The target is a WG repeat-containing protein from Psychrobacter, and the stretch shown may be one domain of a longer chain. WG repeats are short sequence repeats named for a tryptophan-glycine motif.

Target sequence: MHQQKNQVIIPIIYDDVRPFSEGKAAVEYEGKWGVINDTGELTIPYQFEEIRYFSEGLAPVRKDELWGYINSSGKTVVPLNYLNADSFHNGLAVVAKENGYGMINKDNKIIVPTEYDIPIFIDNYYIDTFKFLKGNSFYYFDSNGDRLAVSSYLDTMPEVILDRQR

The binder is a minibinder of 78 residues, small enough that a few strands and one loop do most of the work.

Starting binder sequence: MKKLKLKKIGFYRDNLDIEQALYNGEDEDGDKYELFIVQKKIDDDTSRIYVYLLDDGNAELIEEVDADDFDIDDVVIN

The predicted pose of the binder on its target:
Amino acid sequence: MHQQKNQVIIPIIYDDVRPFSEGKAAVEYEGKWGVINDTGELTIPYQFEEIRYFSEGLAPVRKDELWGYINSSGKTVVPLNYLNADSFHNGLAVVAKENGYGMINKDNKIIVPTEYDIPIFIDNYYIDTFKFLKGNSFYYFDSNGDRLAVSSYLDTMPEVILDRQR
Amino acid sequence: MKKLKLKKIGFYRDNLDIEQALYNGEDEDGDKYELFIVQKKIDDDTSRIYVYLLDDGNAELIEEVDADDFDIDDVVIN
Repeated sequence: MHQQKNQVIIPIIYDDVRPFSEGKAAVEYEGKWGVINDTGELTIPYQFEEIRYFSEGLAPVRKDELWGYINSSGKTVVPLNYLNADSFHNGLAVVAKENGYGMINKDNKIIVPTEYDIPIFIDNYYIDTFKFLKGNSFYYFDSNGDRLAVSSYLDTMPEVILDRQR
Repeated sequence: MKKLKLKKIGFYRDNLDIEQALYNGEDEDGDKYELFIVQKKIDDDTSRIYVYLLDDGNAELIEEVDADDFDIDDVVIN
């Protein structure tokens, strides 16, 4: 017996497993995360404190309490300098620094400044509109990072943030 | 102080260690409210809860407490 397909994947050998995304899944063994492909082969060695799901060719990773992004080959694309990092969607990702949450693109350019208290995801029906809470106010941005007027956002998401009825 | 009967109408758990939930609330008089409740993970054993009353496009923080001390059935407003 020199080659056996489908004999490598044994779920009980991992301490934790993330769902597959883009043919990759993060797996944990003894406190470190690596990545397996869809045949169960470990393609990125156990080395990270955490890996979030791959999206748009990149995955958020944490080492030494700081977040950055790797590609599917395990190469760092965004340096590990953020206090928190979400997966990319439509070329943008929510990240955090000391002063709060904002957004970057895949070139690590700031699109929304990292100064907001809470990124709002719960009513995200509008793919190109991004919502943040700071203090007592909601802030809305388009995919270029330009601030949107509340009336423009109301046309797209009226039920969560406004009493519009008479 | 009015105690609210809450009904969860939306929930989101993200990869940022933040959980977000929307609630409709109703007091004993039948008056209606919208609440936004956020749970932020602080470390492996602790989380912080933030309760916001939503009104006319604004969010008033009405409670901030450790998750161990929070009870969804005891939320009140003035």

Everything here, structures and rankings alike, is computed rather than measured, so whether any of these designs really binds is unknown.

The site on the target mixes strands and loops. Its strands offer N84, A85, D86, V94 and Y101, then D117, I118 and P119, then L133, S137 and F138. Its loops add R52 and Y53, the run I120 to D123, and G135 and N136. Much of this surface is greasy, with charged and polar residues around R52 and D86. In the starting model, the binder's L16, in the loop between its first two strands, packs on the target's N84, A85, D86, V94, Y101 and F121. The binder's strands cover the rest: I18, Q20 and L22 on strand 2, F36, V38 and K40 on strand 3, Y52 and L54 on strand 4, and A59 on strand 5.

The first round combines D14M on strand 1, L16E in the loop and L22Q on strand 2. The variant is far inferior to the parent sequence by the score, and the parent sequence stays. L16 had a broad nonpolar contact and a backbone hydrogen bond to the target's N84; E16 has no steady contact at all. M14 moves into much of that space, Q22 still touches I122, and the whole binder shifts. Losing leucine's nonpolar contact is a plausible cost, though three mutations share the result.

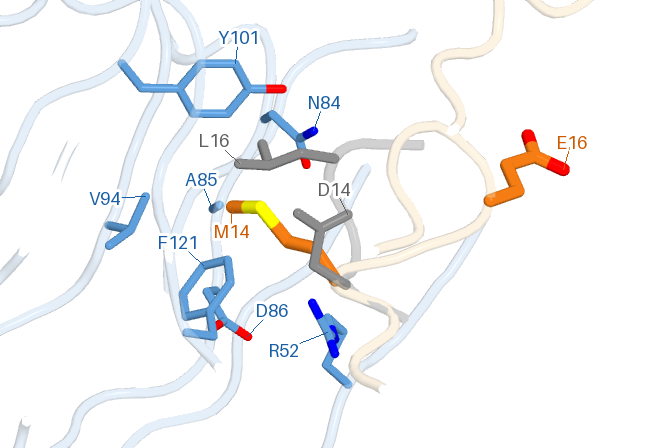
D14M and L16E near the target's R52, N84, A85, D86, V94, Y101 and F121 (blue), with the old side chains in gray, the new ones in orange, and the old binder laid onto the new pose. In every panel, a dashed line is a polar contact in that particular model; the text follows the consensus of the predictions, so the two can differ.

The next round pairs A21R on strand 2 with A59G on strand 5. By the score it is inferior, and the parent sequence is kept. A59 packs on the target's L133 and F138 while its backbone pairs with that of N136. G59 keeps the backbone pairing but loses the packing, probably because glycine has no side chain to offer. R21, like A21, only grazes I122, and the pose shifts enough that L22 loses I122. The two mutations are not separated.

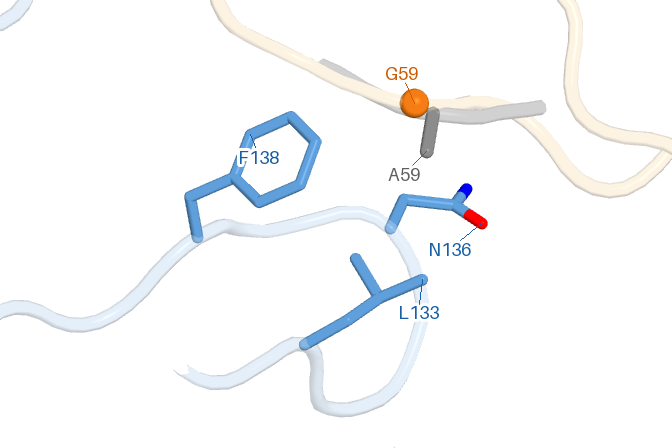
A59G beside the target's L133, N136 and F138.

Now L54Y on strand 4 joins A59L on strand 5. This variant too is inferior by the score, so nothing carries forward. L54 sits on the target's F138, whereas Y54 turns to T156 and M157. L59 still packs on L133 and F138 but loses the backbone pairing with N136. Bulk may be the trouble, since both new side chains are larger than the ones they replace, but the round cannot say which matters more.

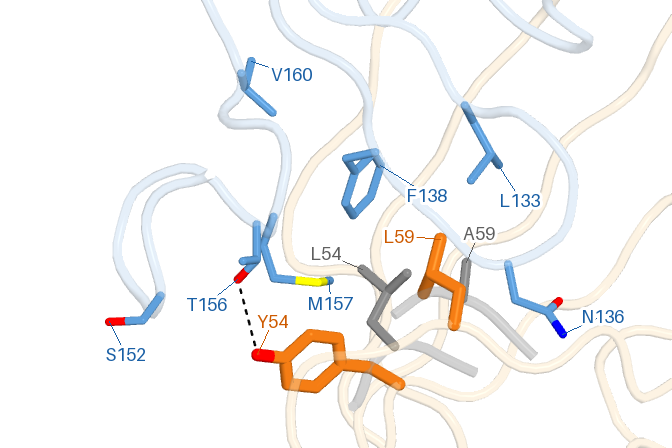
L54Y and A59L with the target's L133, N136, F138, S152, T156, M157 and V160.

The following round tests Q20I on strand 2 and D56W in a loop. The result is far inferior by the score, and the parent sequence stands. The side chain of Q20 hydrogen-bonds to the target's backbone at P119 and F121 and packs on I122. I20 packs on I120 instead, and its hydrocarbon side chain cannot form hydrogen bonds, which may explain part of the loss. Position 56 has no steady contact with either residue. Elsewhere L16 loses F121 and L22 loses I122.

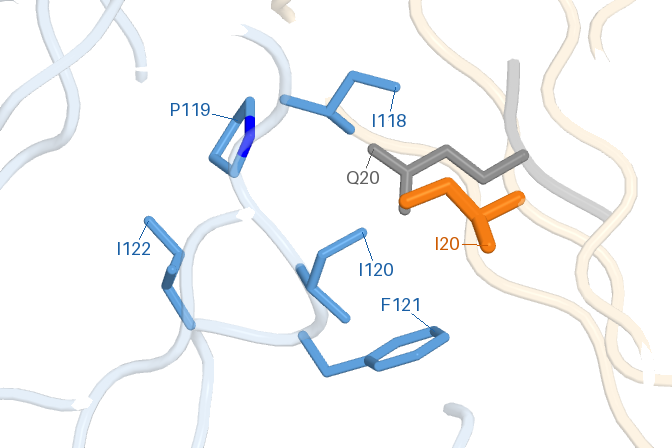
Q20I against the target's I118, P119, I120, F121 and I122.

D17E and L22F on strand 2 are made together with V38F on strand 3. Again the variant is inferior by the score and is set aside. D17 forms a salt bridge with the target's R52; E17 loses it and lies near the target's E50, where two negative charges probably repel. The aromatic swaps keep their contacts, with F22 adding I120 and F38 staying on I118, yet K40 loses its hydrogen bond to the backbone of D117. No single mutation can be blamed.

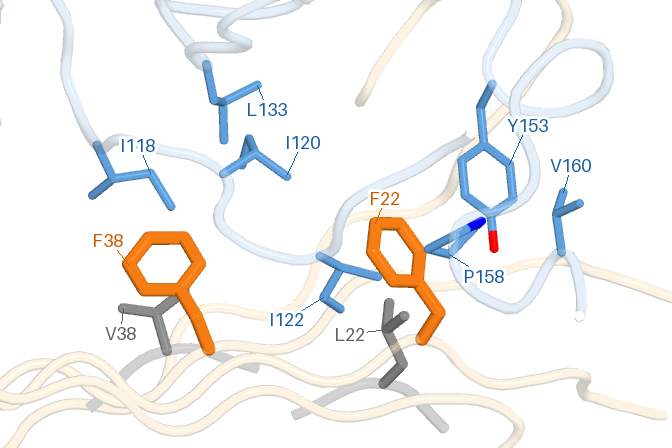
L22F and V38F near the target's I118, I120, I122, L133, Y153, P158 and V160.

N15D in the loop and L54I on strand 4 make up the next round. By the score it is neither superior nor inferior, and the parent sequence remains. D15 keeps the backbone hydrogen bond to the target's R52 and the packing on R52 and Y53, but it gives up N15's hydrogen bond to D86 and places a like charge nearby. I54 still packs on F138. The preserved contacts may be why so little changes.

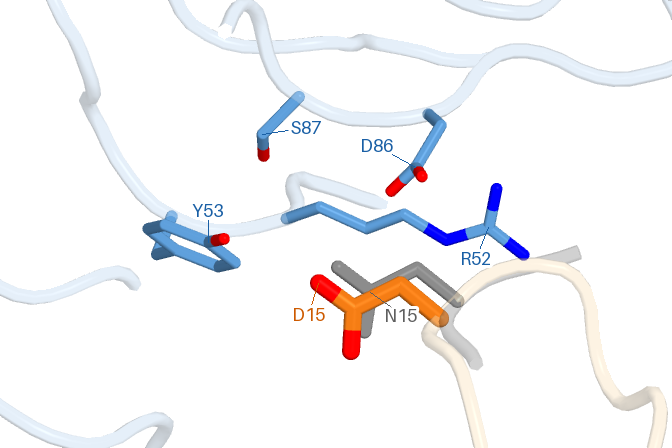
N15D with the target's R52, Y53, D86 and S87.

Another round brings I18V and A21K on strand 2 and F36E on strand 3. It is far inferior by the score, and the parent sequence is unchanged. In the parent, I18 packs on the target's Y101 and P119, F36 packs on I120, and A21 only grazes I122. For the variant, the model settles on no trustworthy arrangement, so its contacts cannot be read. A charged glutamate in place of F36, facing a nonpolar isoleucine, is a likely contributor, but the three changes are not separated.

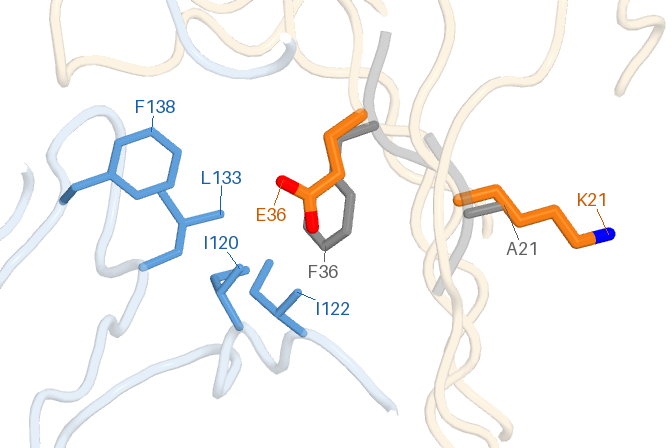
A21K and F36E around the target's I120, I122, L133 and F138.

L16E returns, this time with A21Q on strand 2. By the score the variant is level with the parent sequence, which is retained. E16 gives up all of leucine's contacts and instead forms a salt bridge with the target's R18, with E50 close by as a like charge. The binder shifts: Y12 gains a hydrogen bond to D86, and N15 trades its backbone bond to R52 for hydrogen bonds to R52 and N84. The new polar contacts may offset the lost packing. Q21 grazes I122 just as A21 does.

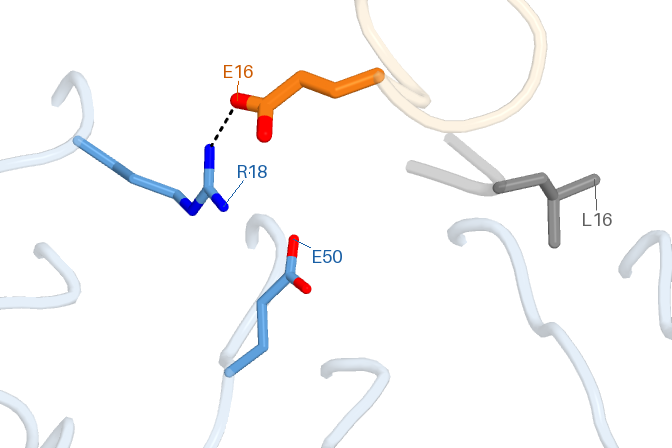
L16E near the target's R18 and E50, with the old binder laid onto the new pose.

Next come L16R in the loop, L22Y on strand 2 and A59Y on strand 5. The variant is far inferior by the score, leaving the parent sequence in place. R16 pairs with the target's D16 but lies against R18, a like charge. Y22 keeps I122 and adds packing and a hydrogen bond to D123. Y59 holds F138 but loses L133 and the backbone pairing with N136. The pose shifts, and L54 loses F138. Giving up leucine's nonpolar contact for a charged side chain may be part of the cost, though the round does not isolate it.

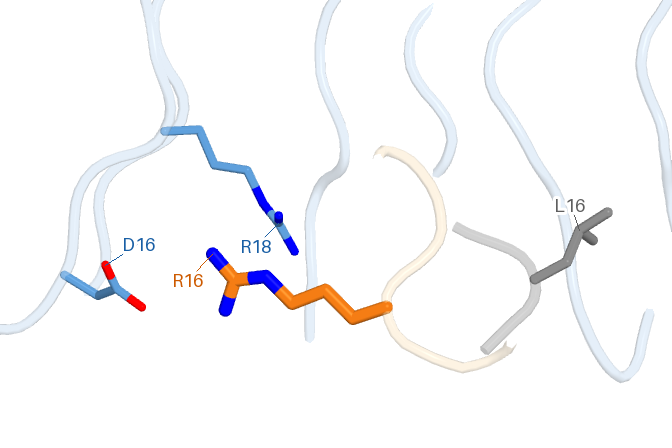
L16R beside the target's D16 and R18, with the old binder laid onto the new pose.

K40M on strand 3 is tried with D56N in the loop. This pair is superior to the parent sequence by the score and becomes the new parent sequence. K40's side chain hydrogen-bonds to the backbone of the target's D117; M40 gives that up and packs on Y101. A nonpolar side chain probably suits the aromatic Y101 better than a charged one. N15 also gains a hydrogen bond to S87, and Q20 one to the backbone of I122. Position 56 has no steady contact before or after, yet its share cannot be ruled out.

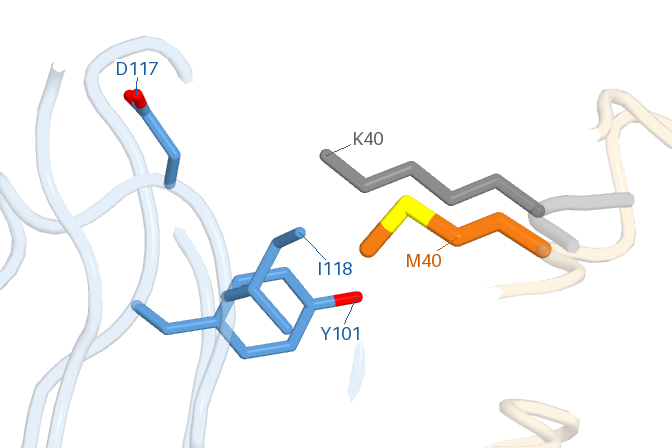
K40M with the target's Y101, D117 and I118.

F11Y and Y12F, neighbors on strand 1, change together. The score barely separates this variant from the parent sequence, which stays. F12 packs on the target's F121 and I122 exactly as Y12 does, presumably because the aromatic ring remains. Residue 11 only brushes I122 in either form. N15 loses its hydrogen bonds to D86 and S87, with no clear effect on the ranking.

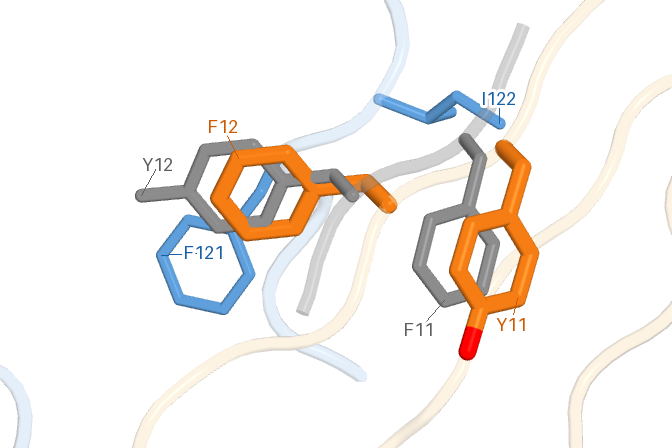
F11Y and Y12F facing the target's F121 and I122.

This round groups N15S in the loop, N24H on strand 2 and N58Q on strand 5. It is about equal to the parent sequence by the score and is not carried forward. S15 keeps the backbone hydrogen bond to the target's R52 and a hydrogen bond to D86, but loses the packing on R52 and Y53 and the bond to S87. The smaller serine probably reaches less of the surface. Position 24 has no steady contact, and position 58 only skims N136, S137 and F138 with either residue.

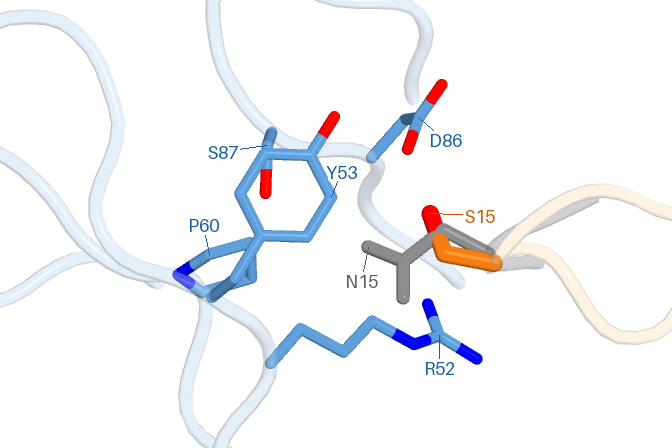
N15S close to the target's R52, Y53, P60, D86 and S87.

I9W and G10A, both on strand 1, follow. The variant matches the parent sequence by the score, so the parent sequence holds. W9 gains packing on the target's I161, where I9 had no steady contact, and A10 packs on I122, which G10 hardly reached. The contacts do not explain why this extra packing brings no gain.

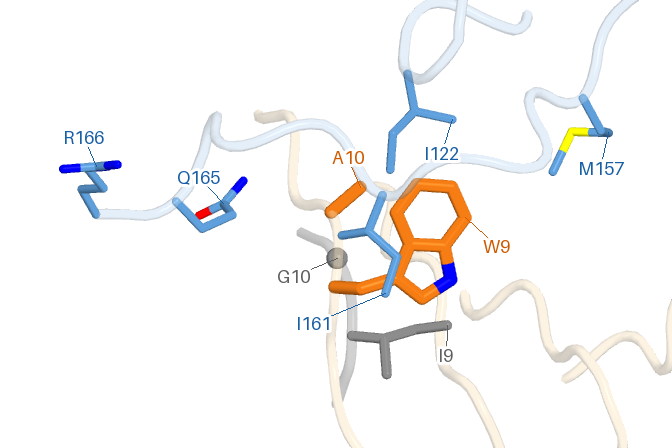
I9W and G10A with the target's I122, M157, I161, Q165 and R166.

Y12V on strand 1, D17G on strand 2 and N58Q on strand 5 are combined. By the score the variant is superior, and it replaces the parent sequence. V12 still packs on the target's F121 and I122. D17 had a salt bridge with R52 but also lay near E50; G17 has no steady contact. Removing a negative charge beside E50 may help more than losing the salt bridge hurts. N15 loses its packing on R52 and its bond to S87, and Q58 skims the same residues as N58. The gain belongs to the combination.

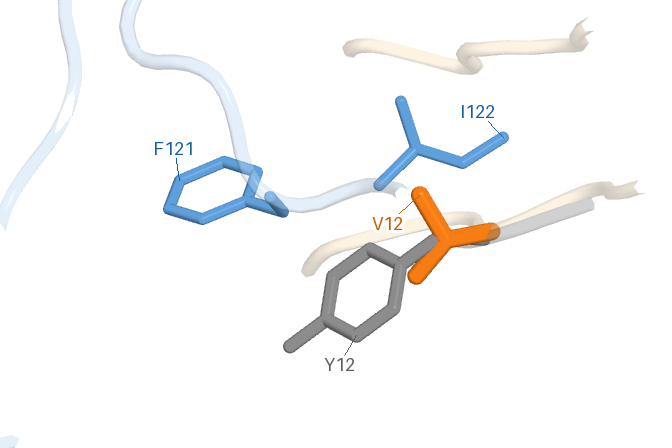
Y12V against the target's F121 and I122.

L16K in the loop is paired with L22G on strand 2. The variant is far inferior by the score, and the parent sequence is kept. L16 spans N84 to F121 on the target, and L22 packs on I122 and D123. With both leucines gone, the model finds no dependable pose. The loss of two nonpolar side chains is a reasonable explanation, although their shares are unknown.

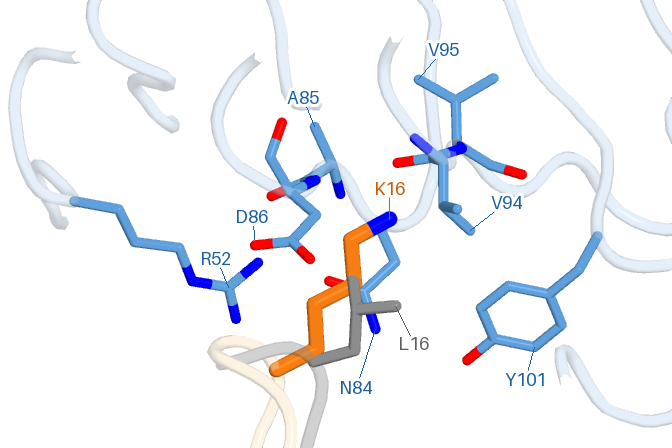
L16K by the target's R52, N84, A85, D86, V94, V95 and Y101, with the variant laid onto the earlier design's pose.

The best design overall carries Y12V, D17G, K40M, D56N and N58Q. It is far superior to the starting sequence by the score, and its interface is modelled with confidence.

Final binder sequence: MKKLKLKKIGFVRDNLGIEQALYNGEDEDGDKYELFIVQMKIDDDTSRIYVYLLDNGQAELIEEVDADDFDIDDVVIN

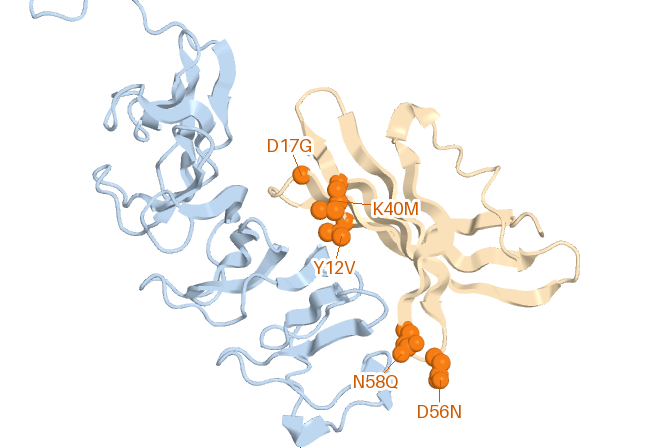
The whole final complex, target in pale blue and binder in pale orange, with the side chains that differ from the start as orange spheres.

What the predictions favor is a mostly nonpolar binder face with a few well-placed hydrogen bonds. Leucine at 16 is the broadest contact, reaching the target's N84, A85, D86, V94, Y101 and F121. Arginine and lysine there appear only in far inferior variants, while glutamate is level in one combination and far inferior in another. Position 22 also favors leucine against I122: glutamine, phenylalanine, tyrosine and glycine all appear in inferior variants, though never alone.

Position 20 seems to want a side chain that can hydrogen-bond to the target's backbone from P119 to I122. Position 40 accepts a nonpolar methionine against Y101, and position 12 a nonpolar valine or phenylalanine against F121 and I122. I18, F36 and V38 supply further nonpolar contact, and their replacements appear only in inferior combinations. Y52, on I118 and L133, is never tested. At 54, isoleucine holds F138 as leucine does, while tyrosine turns away. At 59, small alanine fits best so far, packing on L133 and F138 while its backbone pairs with N136.

Position 15 is tolerant, perhaps because its backbone makes the bond to R52. Near E50, added negative charge looks unwise, and an uncharged residue at 17 is acceptable. The main things to avoid are charge in place of the central nonpolar side chains, bulk at 59, and the assumption that more contact always means a better predicted interface.